# Minibinder variants against SsrA-binding protein

The target was bacterial SsrA-binding protein.

Target sequence: MYTNRRAHFEYELLERFEAGISLTGSEVKSIRAGGVDFRDAFARLVNGNVELEGLYIPPYKDATYNNHEPRRTRRLLLHREEIRKLQRSLEQKGLTLVPTKLYAKGRRFKVELAVGRGKKLHDKRASEREREAKREMREA

Starting binder sequence: SAEIERELRDELLDLFGPVFDKAGGRGQRIIDAMQEQAAKAETDEEFEQAQRDAIAAMKALLEWQARQ

Co-folded model of the target and the binder:
Amino acid sequence: MYTNRRAHFEYELLERFEAGISLTGSEVKSIRAGGVDFRDAFARLVNGNVELEGLYIPPYKDATYNNHEPRRTRRLLLHREEIRKLQRSLEQKGLTLVPTKLYAKGRRFKVELAVGRGKKLHDKRASEREREAKREMREA
Amino acid sequence: SAEIERELRDELLDLFGPVFDKAGGRGQRIIDAMQEQAAKAETDEEFEQAQRDAIAAMKALLEWQARQ
């Protein structure tokens, strides 16, 4: 499982959705081998469709001719009602679509998406203090 | 309907990897066309039909590739 750590620091995460992701054979093998990087990943709703951009999936070493472009835009598949909910939510000022996780479910991979509200500087510092407090409690 | 959409989505995604491995960008074009049709869908049935058409197109492409 890969988690977008930046998402939790930059956004207050609201409603969450599970999406299918269109992956090539070399991408599936590479995700299983490790090294996926969420740092630059973002999602957007374009013409009623959800795209995942900037997700880094390393080239698979044994796939010389049919290897994937590591940061290619990937299509995310959602239910029709979920797309309509996203359309309504994202019309609100200050809300954005944030990819939060890449995980296995059976033999397939899924992406968790969240509607997020951007945090102000004060909110980010409160989240950092909460994380520090939890670490201190574990030491006690 | 949500369960049907999930089953169609899962079948489509299972086909995408093999199609892309064998036919390159043609698999991506099938997904793109499906999503254009799904965006125009006014009913659940139209949305599901776009998924079924994409599944059929991917299966046909795999069958064609297997005969080459």

All structures and effects on binding described here were predicted by computation, and none was measured experimentally.

## Round 1: isoleucine in place of Gly17

Isoleucine in place of Gly17 had a positive predicted effect and entered the parent sequence. In helix 1, the glycine had only grazed target Leu23, Thr24 and Gly25, and isoleucine extended that light contact to Val28. Added hydrophobic surface or a steadier helix may explain the gain.

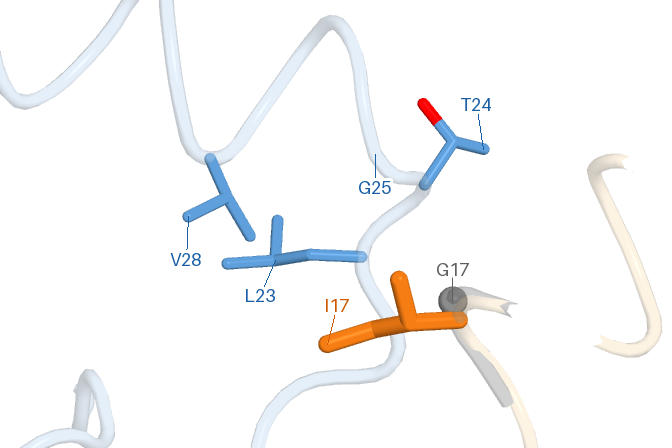
Isoleucine (orange) in place of Gly17 (gray), with target Leu23, Thr24, Gly25 and Val28 (blue). Dashes in these pictures mark polar contacts in a single prediction; the discussion ignores those that don't recur across predictions.

## Round 2: glycine in place of Ala2, asparagine in place of Phe16

With glycine in place of Ala2 and asparagine in place of Phe16, the binder scored far below the parent sequence. In helix 1, Ala2 had brushed target His79, while Phe16 had rested against target Ser22 and Leu23. The variant could not be placed reliably. Lost aromatic packing and a more flexible helix were both plausible causes.

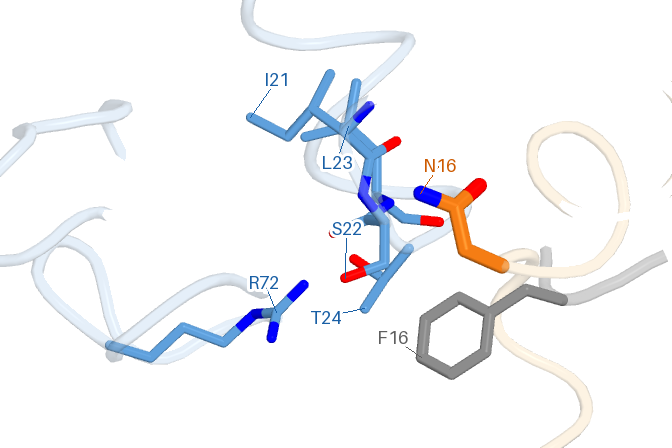
Asparagine in place of Phe16, overlaid on the parent pose near target Ser22, Leu23 and Thr24.

## Round 3: glutamate in place of Gln28

Predicted affinity was much higher with glutamate in place of Gln28, and the edit was kept. This helix 2 position went from skimming target Arg72 and Arg75 to forming salt bridges with both and packing against Arg75. Charge pairing apparently outweighed the loss of binder Gln35's contacts with target Arg75.

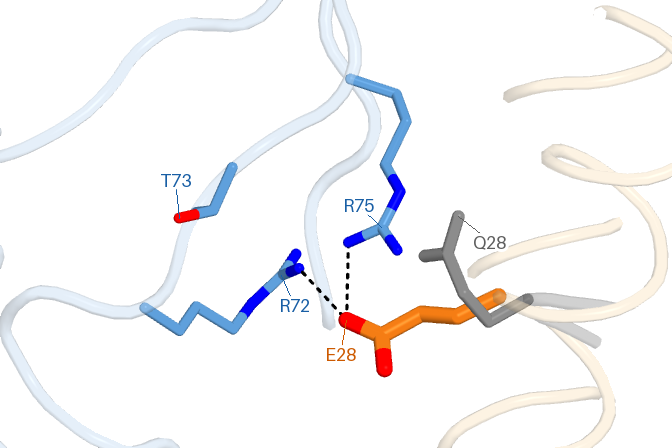
Glutamate in place of Gln28, with target Arg72, Thr73 and Arg75.

## Round 4: aspartate in place of Glu5, tyrosine in place of Arg9

Aspartate in place of Glu5 and tyrosine in place of Arg9, both in helix 1, came out far behind in the prediction. Aspartate kept the glutamate's contacts with target His79 and Arg80. Tyrosine retained a hydrogen bond to the target Leu77 backbone and spread its packing to Leu78 and His79. These contacts did not explain the drop, although binder Leu13 and Phe16 lost their packing against target Ser22 and Leu23, respectively.

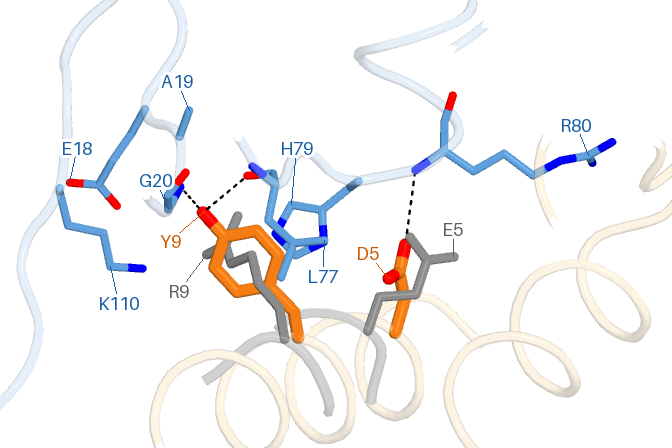
Tyrosine in place of Arg9 and aspartate in place of Glu5, with target Gly20, Leu77, His79 and Arg80.

## Round 5: valine in place of Asp44

Valine in place of Asp44 was predicted to weaken binding greatly. The helix 3 aspartate had formed a salt bridge with target Arg80, which valine hardly reached, and binder Glu5 lost its packing against target His79. The negative charge probably mattered here.

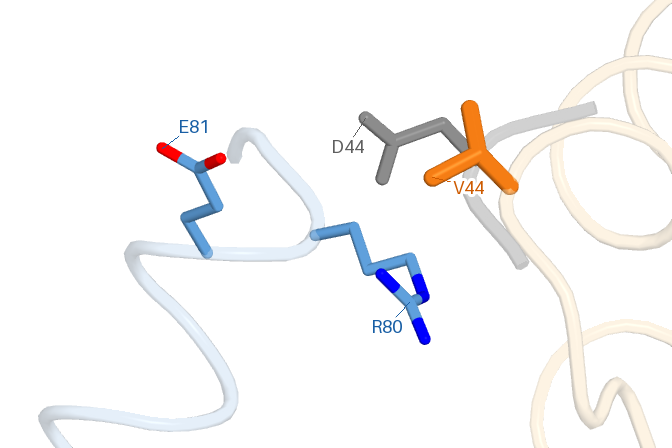
Valine in place of Asp44, with target Arg80 and Glu81.

## Round 6: glutamate in place of Arg9, isoleucine in place of Asp32

The variant with glutamate in place of Arg9 and isoleucine in place of Asp32 scored above the parent sequence and replaced it. Arg9 had sat near the like charge of target Lys110, whereas glutamate formed a salt bridge there. In helix 2, isoleucine traded a salt bridge with target Arg75 for packing against it. Binder Gln35 also gained a hydrogen bond to the target Leu76 backbone. Neither edit could be credited alone.

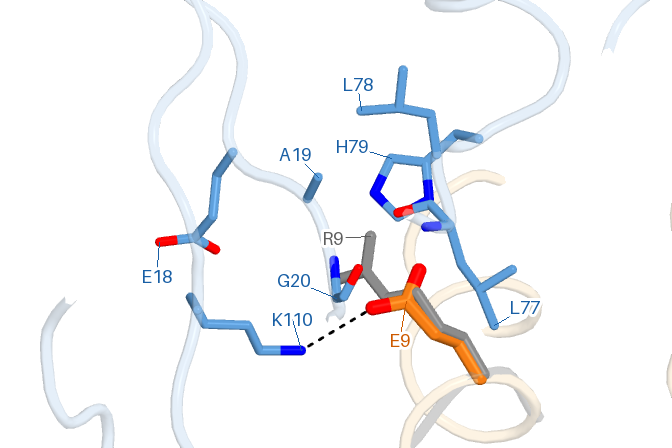
Glutamate in place of Arg9, with target Gly20, Leu77 and Lys110.

## Round 7: arginine in place of Leu13

The predicted effect of arginine in place of Leu13 was strongly negative. From helix 1, leucine had nestled against target Gly20, Ile21, Ser22 and Leu77. No dependable binding arrangement emerged with arginine, whose long, charged side chain probably suited this largely nonpolar patch poorly.

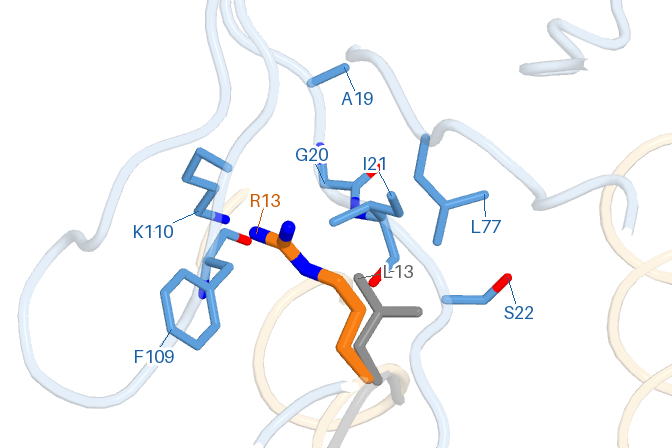
Arginine in place of Leu13, overlaid on the parent pose near target Gly20, Ile21, Ser22 and Leu77.

## Round 8: histidine in place of Glu5, tryptophan in place of Ile17

Histidine in place of Glu5 and tryptophan in place of Ile17 gave much lower predicted affinity. Glu5 had hydrogen-bonded to the target Arg80 backbone, and Ile17 had lightly touched the target around Thr24 and Val28. The variant's placement was uncertain, and either the changed hydrogen-bonding group or tryptophan's bulk could have been responsible.

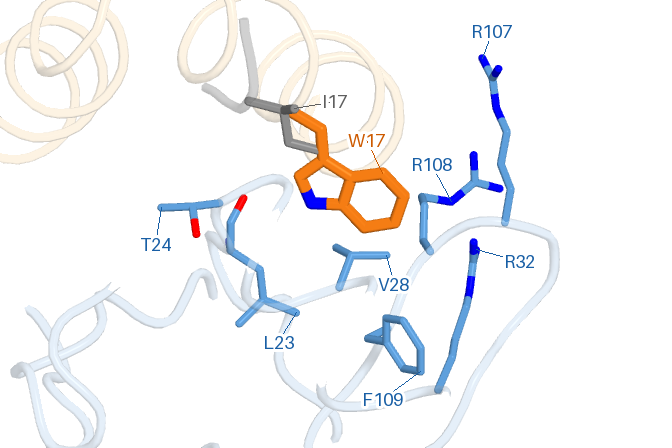
Tryptophan in place of Ile17, with target Leu23, Thr24, Val28 and Arg32.

## Round 9: tyrosine in place of Phe47

Tyrosine in place of Phe47 came out behind in the prediction. The helix 3 phenylalanine had lain against target His79, Arg80 and Ile83, but tyrosine kept only Arg80. Binder Glu5 and Glu9 also lost hydrogen bonds to the target backbone. Although other hydrogen bonds appeared, the added hydroxyl seemed to disturb the fit.

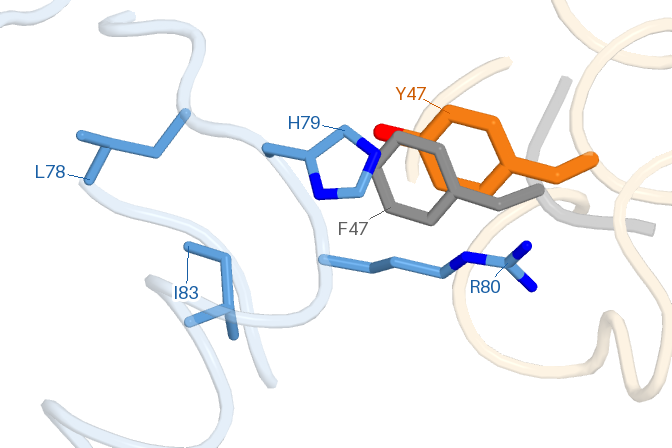
Tyrosine in place of Phe47, with target His79, Arg80 and Ile83.

## Round 10: arginine in place of Glu5

With arginine in place of Glu5, the design scored far below the parent sequence. The hydrogen bond to the target Arg80 backbone disappeared, and arginine found no lasting partner. Binder Glu9 also lost its salt bridge with target Lys110. Replacing a hydrogen-bond acceptor with a positively charged donor likely removed an anchor.

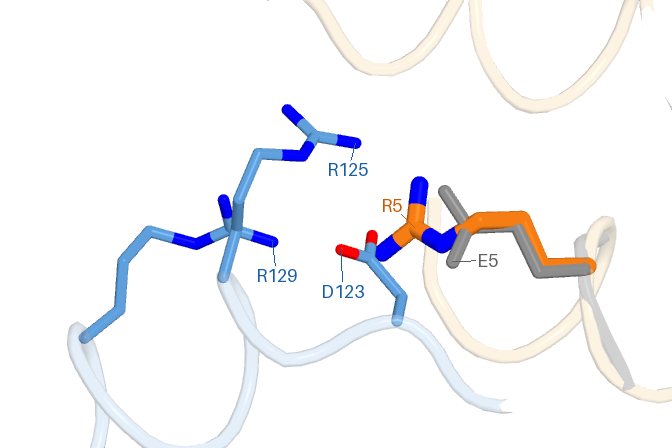
Arginine in place of Glu5, with the parent binder overlaid on the variant's pose near target Asp123, Arg125 and Arg129.

## Round 11: alanine in place of Lys22

Alanine in place of Lys22 left predicted affinity essentially unchanged and was not carried forward. Neither residue made sustained contact with the target from this loop position, consistent with the neutral result.

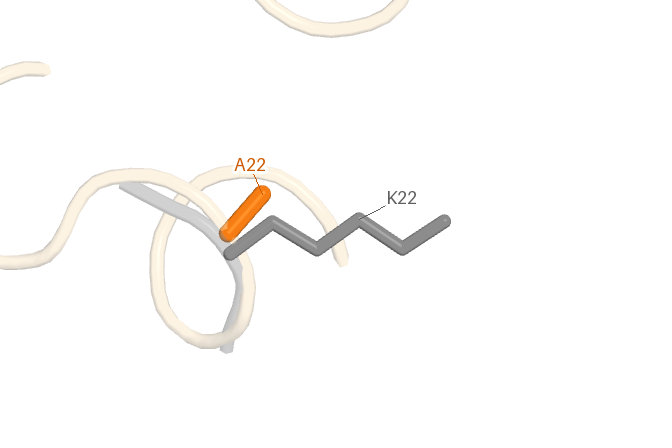
Alanine in place of Lys22, with no target residue near enough to show.

## Round 12: arginine in place of Glu9, alanine in place of Gln49

Together, arginine in place of Glu9 and alanine in place of Gln49 were predicted to strengthen binding, and both joined the parent sequence. The restored arginine gave up the salt bridge with target Lys110 but hydrogen-bonded to the backbones of target Glu18 and Leu77. Binder Ile17 gained packing against target Val28 and a backbone hydrogen bond with Gly25.

Binder position 49, in helix 3, had no stable target contact before or after, though alanine may have favored the helix. Since both directions of the swap at position 9 accompanied gains, each with a second edit, neither charge was shown to be preferable.

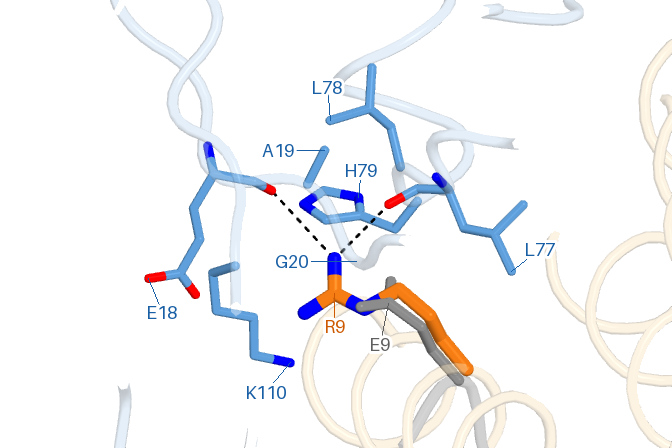
Arginine in place of Glu9, with target Glu18, Gly20, Leu77 and Lys110.

## Round 13: leucine in place of Glu5, phenylalanine in place of Thr43

Leucine in place of Glu5 and phenylalanine in place of Thr43 had a large negative predicted effect. Glu5 had contacted target His79 and the Arg80 backbone, while binder Thr43, in a loop, had only grazed that arginine. The variant's modelled complex was unreliable. Leucine's side chain could not supply glutamate's hydrogen bond, but the bulky phenylalanine may also have contributed.

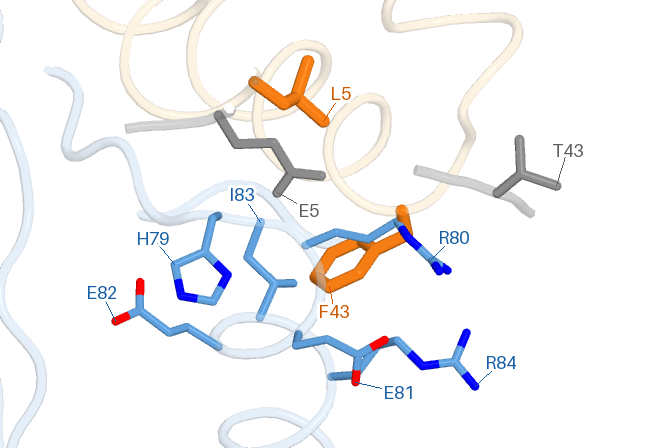
Phenylalanine in place of Thr43 and leucine in place of Glu5, overlaid on the parent pose near target His79, Arg80 and Arg84.

## Round 14: isoleucine in place of Gln35

Predicted affinity was lower with isoleucine in place of Gln35. This helix 2 position still touched target Asn49 and Leu77, but lost its packing against Arg75 and its hydrogen bond to the Leu76 backbone. Binder Ile17 also lost its hold on target Gly25 and Val28. Glutamine's reach and polar amide appeared useful beside the target strand.

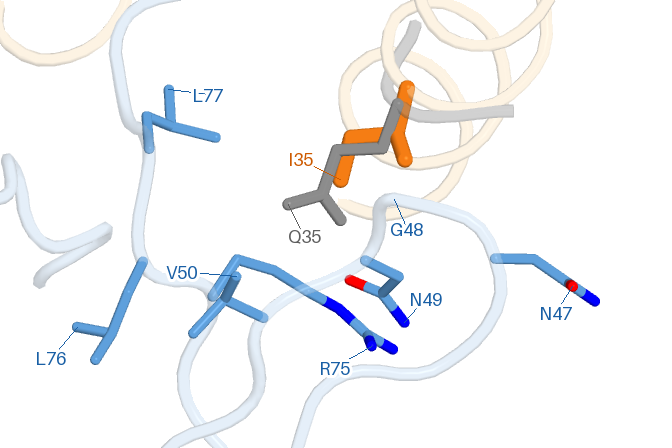
Isoleucine in place of Gln35, with target Asn49, Arg75, Leu76 and Leu77.

## Round 15: isoleucine in place of Met34, threonine in place of Phe47

Isoleucine in place of Met34 and threonine in place of Phe47 put the design far behind in the prediction. In helix 2, isoleucine lost methionine's contact with target Leu77. Threonine exchanged aromatic packing against target His79, Arg80 and Ile83 for a hydrogen bond to Arg80. Lost packing at either site could have driven the decline.

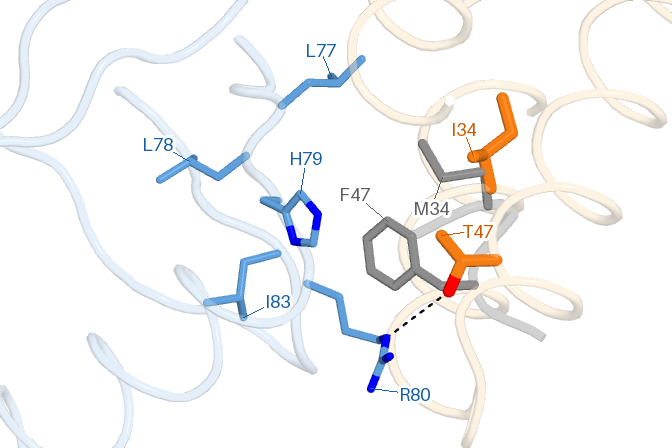
Threonine in place of Phe47 and isoleucine in place of Met34, with target Leu77, His79, Arg80 and Ile83.

## Round 16: glutamine in place of Glu42

Glutamine in place of Glu42 scored about level with the parent sequence, which was retained. This loop residue had hydrogen-bonded to target Arg80 through its own backbone, whereas glutamine only brushed target Arg80 and Arg84. Neither that bond nor the charge seemed essential.

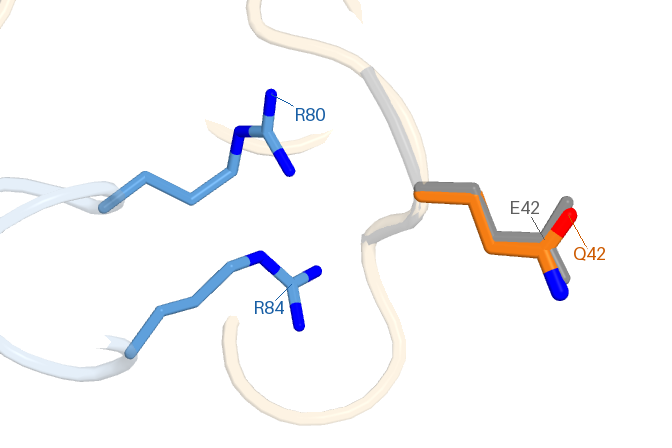
Glutamine in place of Glu42, with target Arg80 and Arg84.

## The final design and what the predictions favored

The best design came from round 12. It scored far above the start and had a confidently predicted interface. It carried isoleucine in place of Gly17, glutamate in place of Gln28, isoleucine in place of Asp32 and alanine in place of Gln49.

Final binder sequence: SAEIERELRDELLDLFIPVFDKAGGRGERIIIAMQEQAAKAETDEEFEAAQRDAIAAMKALLEWQARQ

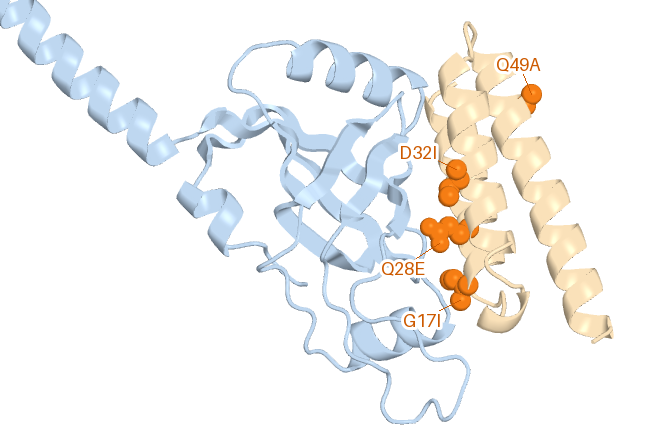
The final complex, with the target pale blue, the binder pale orange and side chains that differ from the start as orange spheres.

The predictions favored acidic binder residues facing the target's basic ones: Glu28 at target Arg75 and Asp44 at target Arg80. Binder Asp10 and Asp14, never edited, similarly engaged the target patch of Arg107, Arg108 and Lys110. Binder Glu5 and Gln35 supplied polar groups that reached the target backbone, as did either arginine or glutamate at position 9.

Hydrophobic side chains were favored at binder Leu13, against target Ile21 and Leu77; at binder Ile17, beside target Val28; and at binder Phe47, against target His79, Arg80 and Ile83. Binder Phe16, Ile32 and Met34 added packing, though they were changed only in paired edits.

In the binder, the predictions argued against positive charge at positions 5 and 13, a hydroxyl on the Phe47 ring, and branched nonpolar replacements for Gln35 or Asp44.